# Fitting an antibody to an EthD domain

A surface built from helices, a strand and loops poses a mixed chemical problem. A binder must displace water from it, match its shape and compensate any polar groups it buries. Which side chains strike that balance? Here the target is a bacterial EthD domain-containing protein, and the binder is an antibody Fv. Every structure and binding effect described is computed rather than measured.

Target sequence: MARALFLVLSNPADGRDDEYNKWYDEVHIRDVCEVPGVVSAQRYQVRPDVPPADVLPADGEAGDGRLPQRHLAVYELDDDPAKVFGEFITRVGDGRLPLSDTLDMSSVVMSVWEPGARWPA

Starting design: VH: QVQLQESGGDLVKPGGSLRLSCAASGFYNIDGSMNWVRQAPGKGLEWLSSIEIIKGKKNYADSVKGRFTISRDNAKNSLYLQMNSLRAEDTAVYYCARSKSSDPKRIALHYWGQGTLVTVSS VL: QSALTQPPSASGSPGQSVTISCTGTSSDIGDYNSVSWYQQHPGKAPKLMIYEFNKRRSGVPDRFSGSKSGNTASLTVSGLQAEDEADYFCSSVASSGRIVFGGGTKLTVL

In silico complex, binder last:
Amino acid sequence: MARALFLVLSNPADGRDDEYNKWYDEVHIRDVCEVPGVVSAQRYQVRPDVPPADVLPADGEAGDGRLPQRHLAVYELDDDPAKVFGEFITRVGDGRLPLSDTLDMSSVVMSVWEPGARWPA
Amino acid sequence: QVQLQESGGDLVKPGGSLRLSCAASGFYNIDGSMNWVRQAPGKGLEWLSSIEIIKGKKNYADSVKGRFTISRDNAKNSLYLQMNSLRAEDTAVYYCARSKSSDPKRIALHYWGQGTLVTVSS
Amino acid sequence: QSALTQPPSASGSPGQSVTISCTGTSSDIGDYNSVSWYQQHPGKAPKLMIYEFNKRRSGVPDRFSGSKSGNTASLTVSGLQAEDEADYFCSSVASSGRIVFGGGTKLTVL
């Protein structure tokens, strides 16, 4: 019932935010959903004001746990995540899933998450 | 974070073949390249080959071009080095290493495995 | 692969500064290169310390610094400590994306 998730964190190239978001919203999430085993996509944007900076460690501990990426895409998967991820990479590499130059490639971090316990059930 | 684990090092005779593997785990950054680097006993580091993660472009050092082949399996997140026509001078510890960028002005090997020993001896 | 030239050894006393040089042609270091520095303790894999000439890898103490002048890149280790005793390798990147390493420098802490 619960699906595995493919999470992609990224940033736009400097000064290219509007083009990046337009491409992502209008083209990219659909292209990713064409990969067999990807069934939905939801984009999220960071709220840097939550939690407020004044509730973070005050003593200057290295790293406040915040990610450098401001954008998250969440894809639900209904097939083996390794198979789906491998096909995604293959399509990017062979041009069937072209990436915009407005995407800062160095910012991209990807992970796969398996479902755990759910409440309410 | 990113962890790299080499395997497949062995004792082989000159002229023989061997296939090395490198399993990668952790968060996956898609910019960059996977690399093979070797170090002969008591010697320095020698870069051998790379494969770009997205575009799949392969590069080889002249010392191994035509004898070694780099490849990847995207689903297994694994890197391979097929080594043919092995010579005594190929004896070394072989490291898998990862760059976070494919731009020559930014390439550096941020992640390394612990190495696997290949011995080529009669 | 073309070699980058490093001194084979360097030494200093605890608390002092030591500078290790890495010299190549302009095509190795000059217009096209990204110079990095790696530390290697005996029996261990190399560890990236400095990249893009002067950027410290996260977790590397600020007493390690990198610089470049002409065809020479330099690694400076200030406030020398016993654990800094290791081999140090520089690398550069050719325009093709190929990586070239220097011959290495054995740093001894006296």

Binder residues carry H: for the heavy chain or L: for the light chain, and target residues have no prefix. Numbering runs sequentially along each chain and follows no antibody scheme. Each candidate is made from the current lead, the best design up to that point.

## The CDR-H1 and CDR-H3 loops

The first candidate is H:Y28F + H:N29H, in CDR-H1. The starting design cannot be placed reliably on the target, so what H:Tyr28 and H:Asn29 touch is unknown. Does the pair sacrifice binding strength?

No, predicted strength improves, and this becomes the current lead. H:Phe28 nestles against Phe85 and Ile89 in a target helix and Met110 in the strand, and its backbone hydrogen-bonds to that of Met110. H:His29 rests on Val109. Shedding the tyrosine hydroxyl plausibly suits such greasy neighbours, though either edit could be responsible.

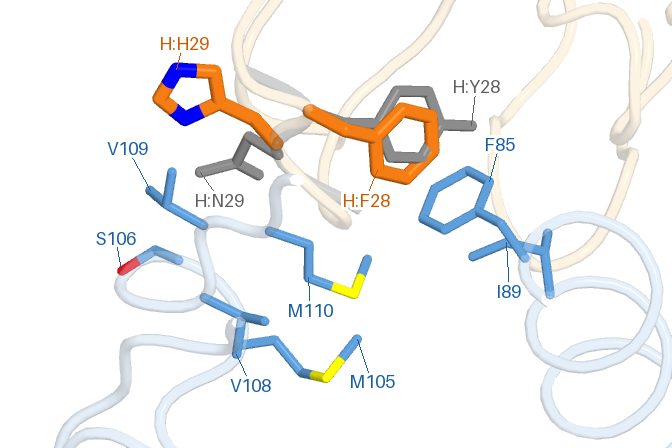
H:Y28F + H:N29H, with old side chains in gray, new ones in orange and target residues, including Phe85, Ile89, Val109 and Met110, in blue. These views use one predicted model apiece and draw its polar contacts as dashes; the description keeps to bonds found in a majority of the models.

In CDR-H3, H:S101T adds a methyl group to a serine that makes no lasting contact with the target. Is this an upgrade or a downgrade for binding?

Neither: it is predicted to be a sideways move, and the current lead stays. H:Thr101 also finds no regular partner, which probably explains the indifference.

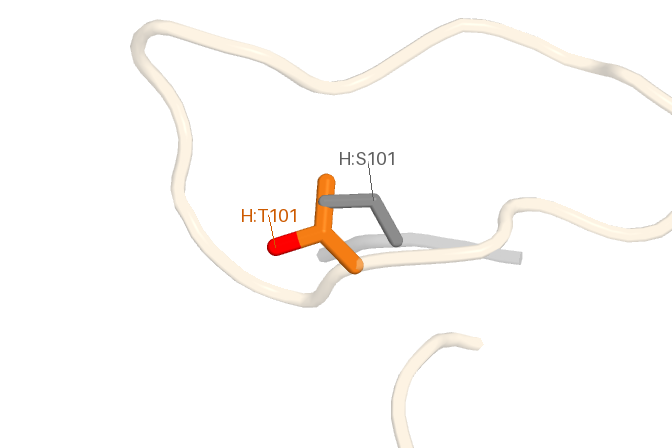
H:S101T, with no target residue near enough to be drawn.

H:Ile30 lies against Met105, Val108 and Met110 and shares a backbone hydrogen bond with Val108. Would H:I30L hurt how the binder sticks?

No, it is predicted to help, and the edit is carried forward. H:Leu30 keeps the same partners and hydrogen bond, so the contacts alone do not explain the gain. Leucine branches one carbon farther from the backbone, which may fit this nonpolar patch more comfortably.

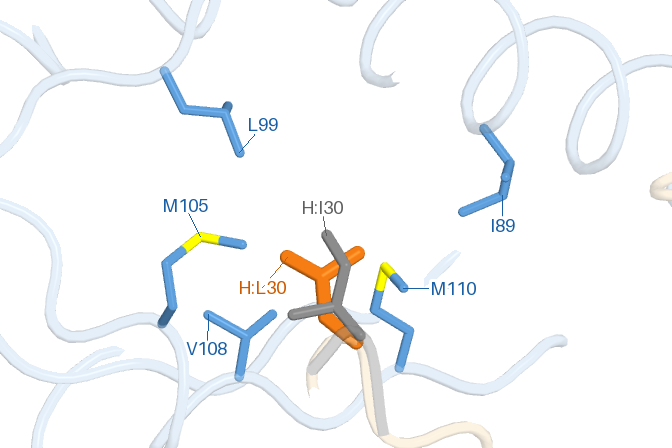
H:I30L among the target's Ile89, Leu99, Met105, Val108 and Met110.

## Along CDR-H1

H:F28M + H:L30Q replaces both the ring that meets Phe85, Ile89 and Met110 and the leucine that meets Met105, Val108 and Met110. Is it likely to strengthen binding?

No, predicted binding is far weaker, and the candidate is dropped. It has no dependable pose from which to read contacts. Trading a rigid ring for a flexible chain could be costly, as could putting a polar amide among nonpolar side chains, but the two effects cannot be separated.

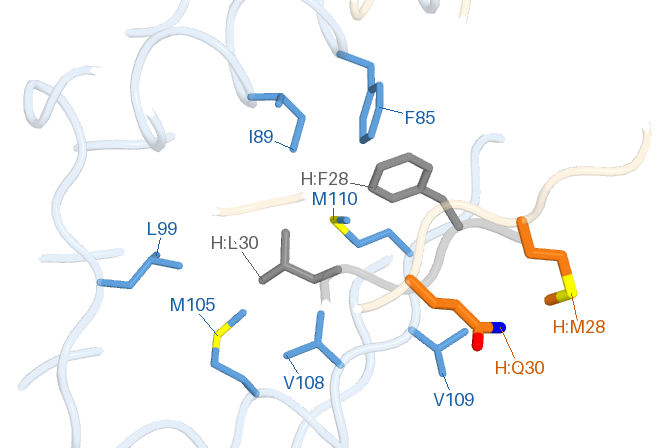
H:F28M + H:L30Q with the target's Phe85, Ile89, Met105, Val108 and Met110.

H:His29 leans on Val109, while H:Asp31 only grazes Met105 and Ser106. How does H:H29R + H:D31E alter the interaction?

The modelled interaction is greatly diminished, so neither edit is kept. Yet H:Arg29 still meets Val109, and H:Glu31 settles against Ser106 and hydrogen-bonds to its backbone. These contacts do not account for the loss. Perhaps long, charged side chains cost more to immobilize and strip of water than the new bond repays.

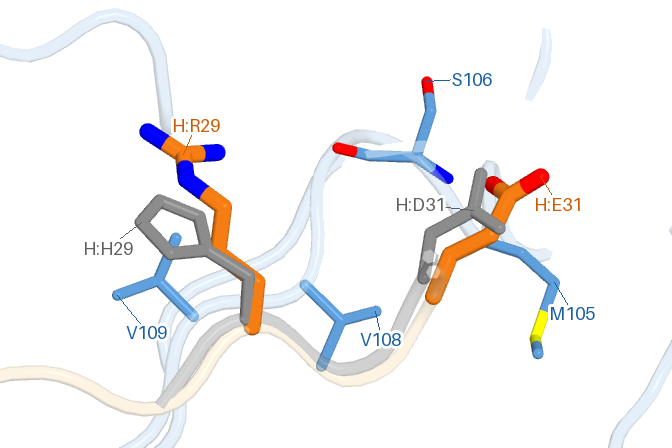
H:H29R + H:D31E beside the target's Met105, Ser106, Val108 and Val109.

H:F27Y + H:D31L adds a hydroxyl to a ring lying on Val109 and Ser111, and swaps the aspartate at the fringe of Met105 and Ser106 for leucine. Could this boost affinity?

No, it is expected to reduce binding, and the current lead stands. H:Tyr27 keeps the same neighbours, and H:Leu31 sits more fully against Met105 and Ser106. Closer contact thus need not mean a better design. Losing the aspartate's charge or accommodating the hydroxyl might outweigh it.

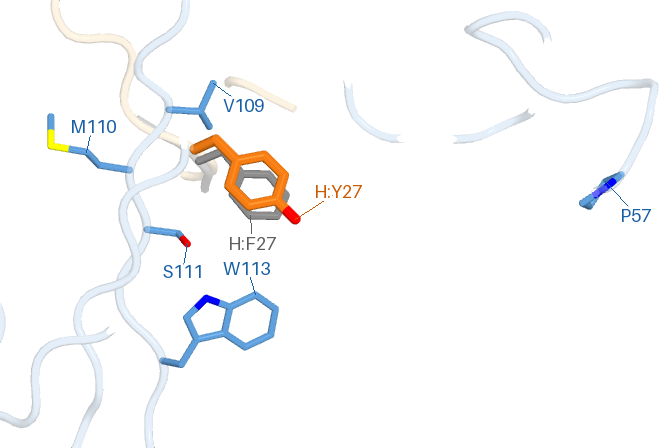
H:F27Y near the target's Pro57, Val109, Ser111 and Trp113.

## The rim at CDR-H3 and CDR-L2

H:Arg106 brushes the target's Ser106, and L:Ser58 makes glancing contact with Glu61. Does trimming both, with H:R106A + L:S58G, sacrifice binding strength?

No, computed strength is roughly preserved, though the edits are not adopted. H:Ala106 has no persistent target contact, and L:Gly58 still skims Glu61. Neither original side chain appears to contribute much in this design.

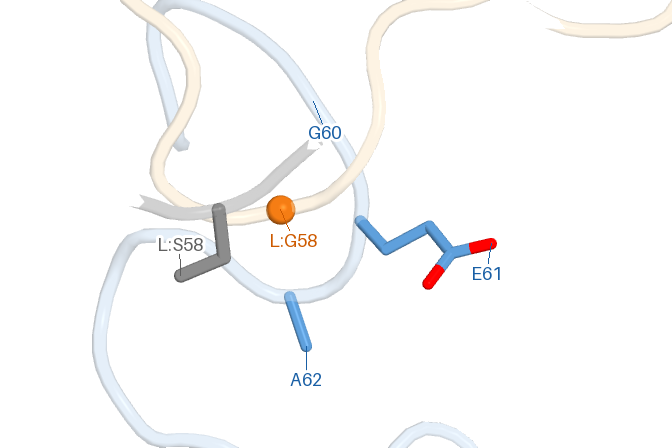
L:S58G beside the target's Gly60, Glu61 and Ala62.

## CDR-H1 and CDR-H2 at the helix

H:F28W + H:I54G enlarges the ring facing Phe85, Ile89 and Met110 and removes a CDR-H2 side chain that rests on Val92. Is this candidate an upgrade or a downgrade?

It is a large predicted downgrade and is discarded. No trustworthy pose emerges. Tryptophan may be too bulky, while glycine gives up a nonpolar contact and may loosen its loop. Either could be enough.

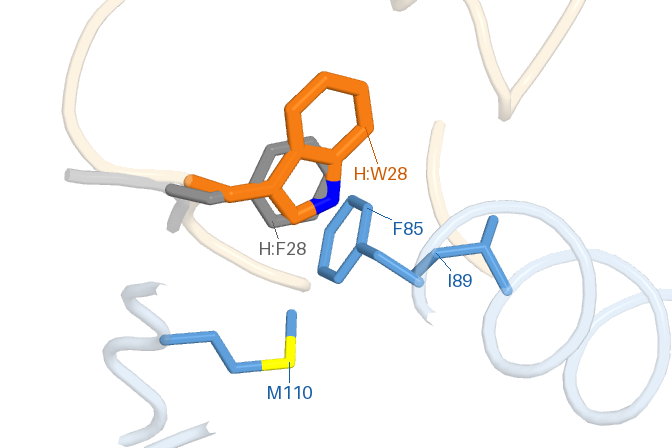
H:F28W with the target's Phe85, Ile89 and Met110.

H:L30I + H:I54D restores isoleucine beside Met105, Val108 and Met110, and puts aspartate where H:Ile54 meets Val92. Would that hurt the binder's grip?

Yes, it is predicted to hurt badly, and the current lead is unchanged. The binder's placement again becomes uncertain. Because H:Ile30 allows a defined pose in an earlier design, suspicion falls more on the charge introduced near Val92, although the reversal probably costs something too.

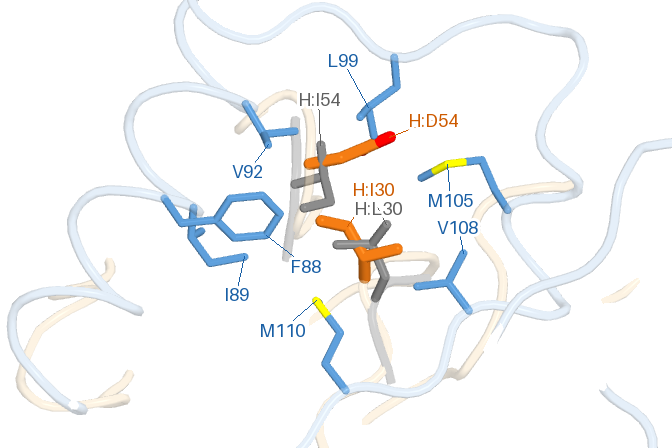
H:L30I + H:I54D with the target's Ile89, Val92, Met105, Val108 and Met110.

H:L30S + H:I53L changes the same leucine, along with an isoleucine in faint contact with Ile89. Is this pair likely to strengthen binding?

No, modelled binding weakens sharply, and the pair is set aside. The pose is too uncertain to interpret. Small, polar serine probably cannot cover Met105, Val108 and Met110 as leucine does, which agrees with the glutamine candidate, but both results involve a second edit.

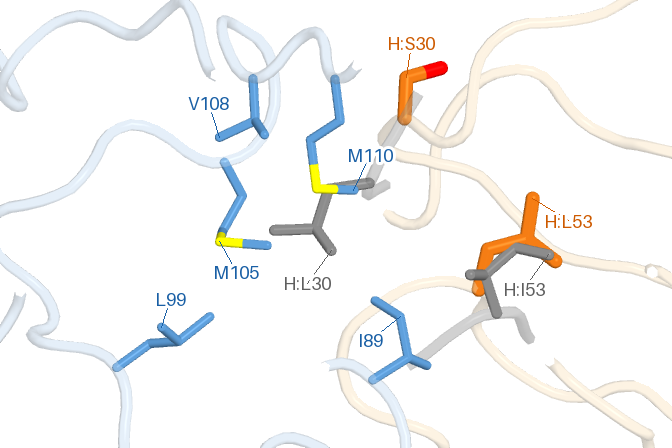
H:L30S + H:I53L among the target's Ile89, Leu99, Met105, Val108 and Met110.

## CDR-H1 beside the strand

H:Phe27 covers Val109 and Ser111, whereas H:Gly32 has no consistent partner on the target. How does H:F27N + H:G32A change the interaction?

The predicted interaction is enhanced, and this candidate becomes the current lead. H:Asn27 retains Val109 but loses Ser111, and H:Ala32 makes no lasting contact, so the gain has no obvious source at the interface. The ring is apparently dispensable here. Alanine might steady the loop by restricting its backbone, but neither edit is tested alone.

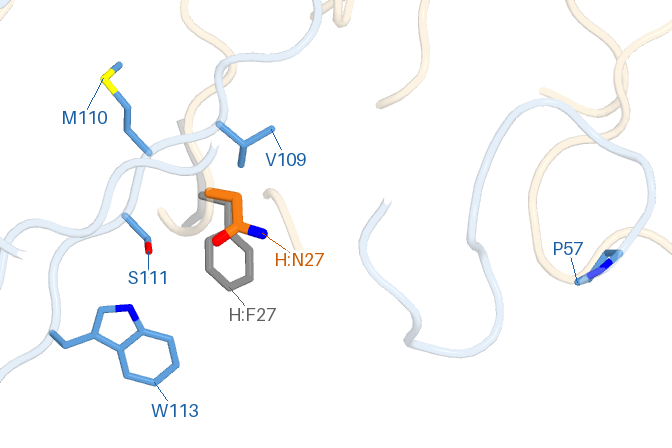
H:F27N near the target's Pro57, Val109, Ser111 and Trp113.

H:F28Y + H:D31N returns a hydroxyl to the ring touching Phe85, Ile89 and Met110, and neutralizes H:Asp31, which now sits against Met105. Could these edits boost affinity?

No, computed binding falls steeply, and both are left behind. H:Tyr28 keeps Phe85, Met110 and the backbone hydrogen bond but loses Ile89, while H:Asn31 scarcely reaches Met105. Looser packing at both positions may contribute.

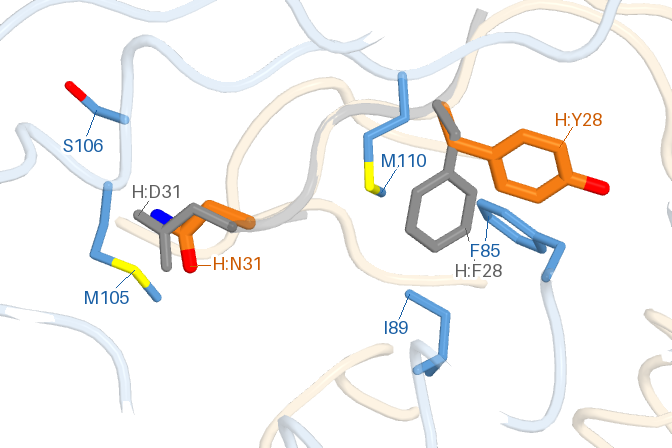
H:F28Y + H:D31N with the target's Phe85, Ile89, Met105, Ser106 and Met110.

H:F28Y + L:S58N pairs the same ring edit with a change to L:Ser58, which lightly touches Glu61, Gly63 and Asp64. Does this combination sacrifice binding strength?

Yes, predicted strength is sacrificed, and the current lead holds. L:Asn58 makes firmer contact with Glu61, but H:Tyr28 again loses Ile89. Seeing that loss with different companion edits suggests that the hydroxyl shifts the ring away from a favorable nonpolar fit.

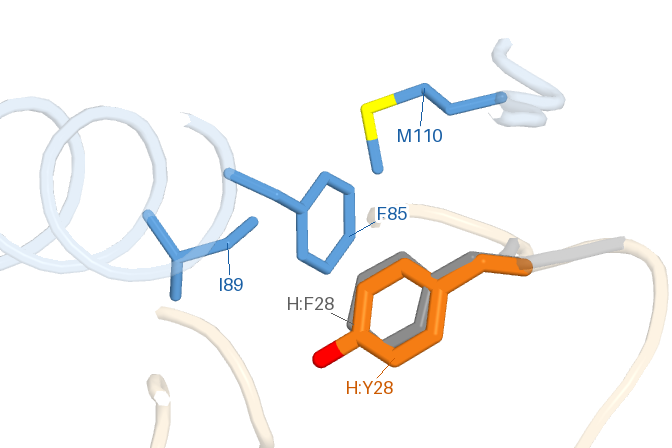
H:F28Y with the target's Phe85, Ile89 and Met110.

## The CDR-H2 and CDR-H3 loops

H:E52K + H:S101T reverses a charge in CDR-H2 and revisits threonine in CDR-H3. Neither H:Glu52 nor H:Ser101 is in regular contact with the target. Is the result an upgrade or a downgrade?

It is a predicted upgrade, and both edits are kept. H:Lys52 has no stable target partner, and H:Thr101 just grazes Ser106. Elsewhere, however, H:Asp31 now rests on Ser106, H:Ile53 presses against Ile89, and H:Lys55 forms a backbone hydrogen bond with Gly93. Since H:S101T alone makes little difference in an earlier design, the lysine or the combination may act indirectly, perhaps by repositioning CDR-H2.

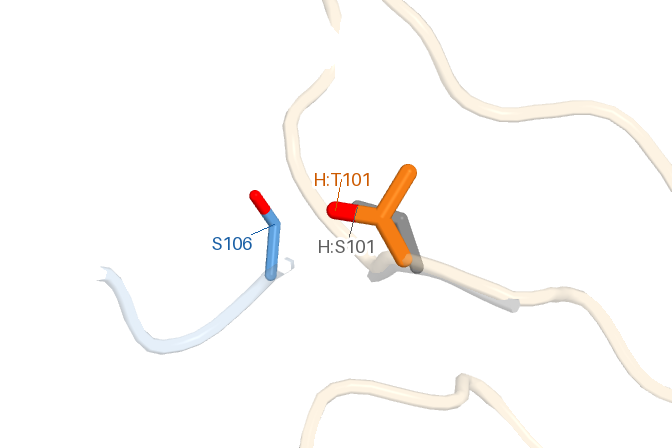
H:S101T beside the target's Ser106.

## The whole interface

This last candidate is the best overall, with a confidently modelled interface and far better predicted binding than the start. It carries H:F27N + H:Y28F + H:N29H + H:I30L + H:G32A + H:E52K + H:S101T.

Final design: VH: QVQLQESGGDLVKPGGSLRLSCAASGNFHLDASMNWVRQAPGKGLEWLSSIKIIKGKKNYADSVKGRFTISRDNAKNSLYLQMNSLRAEDTAVYYCARSKTSDPKRIALHYWGQGTLVTVSS VL: QSALTQPPSASGSPGQSVTISCTGTSSDIGDYNSVSWYQQHPGKAPKLMIYEFNKRRSGVPDRFSGSKSGNTASLTVSGLQAEDEADYFCSSVASSGRIVFGGGTKLTVL

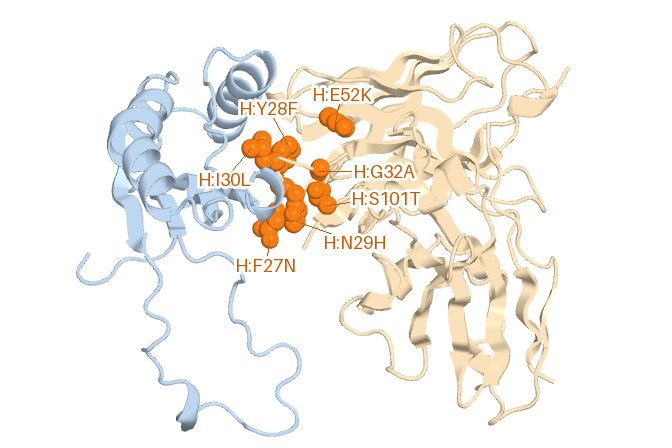
The final complex, with the target in pale blue, the binder in pale orange and side chains that differ from the start as orange spheres.

The predictions favor a CDR-H1 loop that hydrogen-bonds, backbone to backbone, with Val108 and Met110 while laying nonpolar side chains on the adjoining surface. Phenylalanine suits H:28, against Phe85, Ile89 and Met110. Leucine suits H:30, against Val92, Met105, Val108 and Met110, and its advantage over isoleucine is the only gain traced to a lone edit. Around them, H:Asn27 and H:His29 meet Val109, and the short, acidic H:Asp31 meets Met105 and Ser106.

CDR-H2 extends the nonpolar contact through H:Ile53 and H:Ile54, and the backbone of H:Lys55 bonds to Gly93. Framework residue H:Asn74 lies against Gly86 and Ile89 and hydrogen-bonds to Thr90, although no edit tests it. H:Arg106 hydrogen-bonds to Ser106 in the final model but appears expendable earlier. H:Ala32, H:Lys52 and H:Thr101 arrive in favorable pairs despite little or no direct contact.

With the caution that the evidence comes from paired edits, the predictions disfavor tyrosine, tryptophan or methionine at H:28, polar side chains at H:30, glycine or aspartate at H:54, and the replacements tried for H:Asp31. They favor preserving the close nonpolar fit at the centre over simply adding contacts at the edge.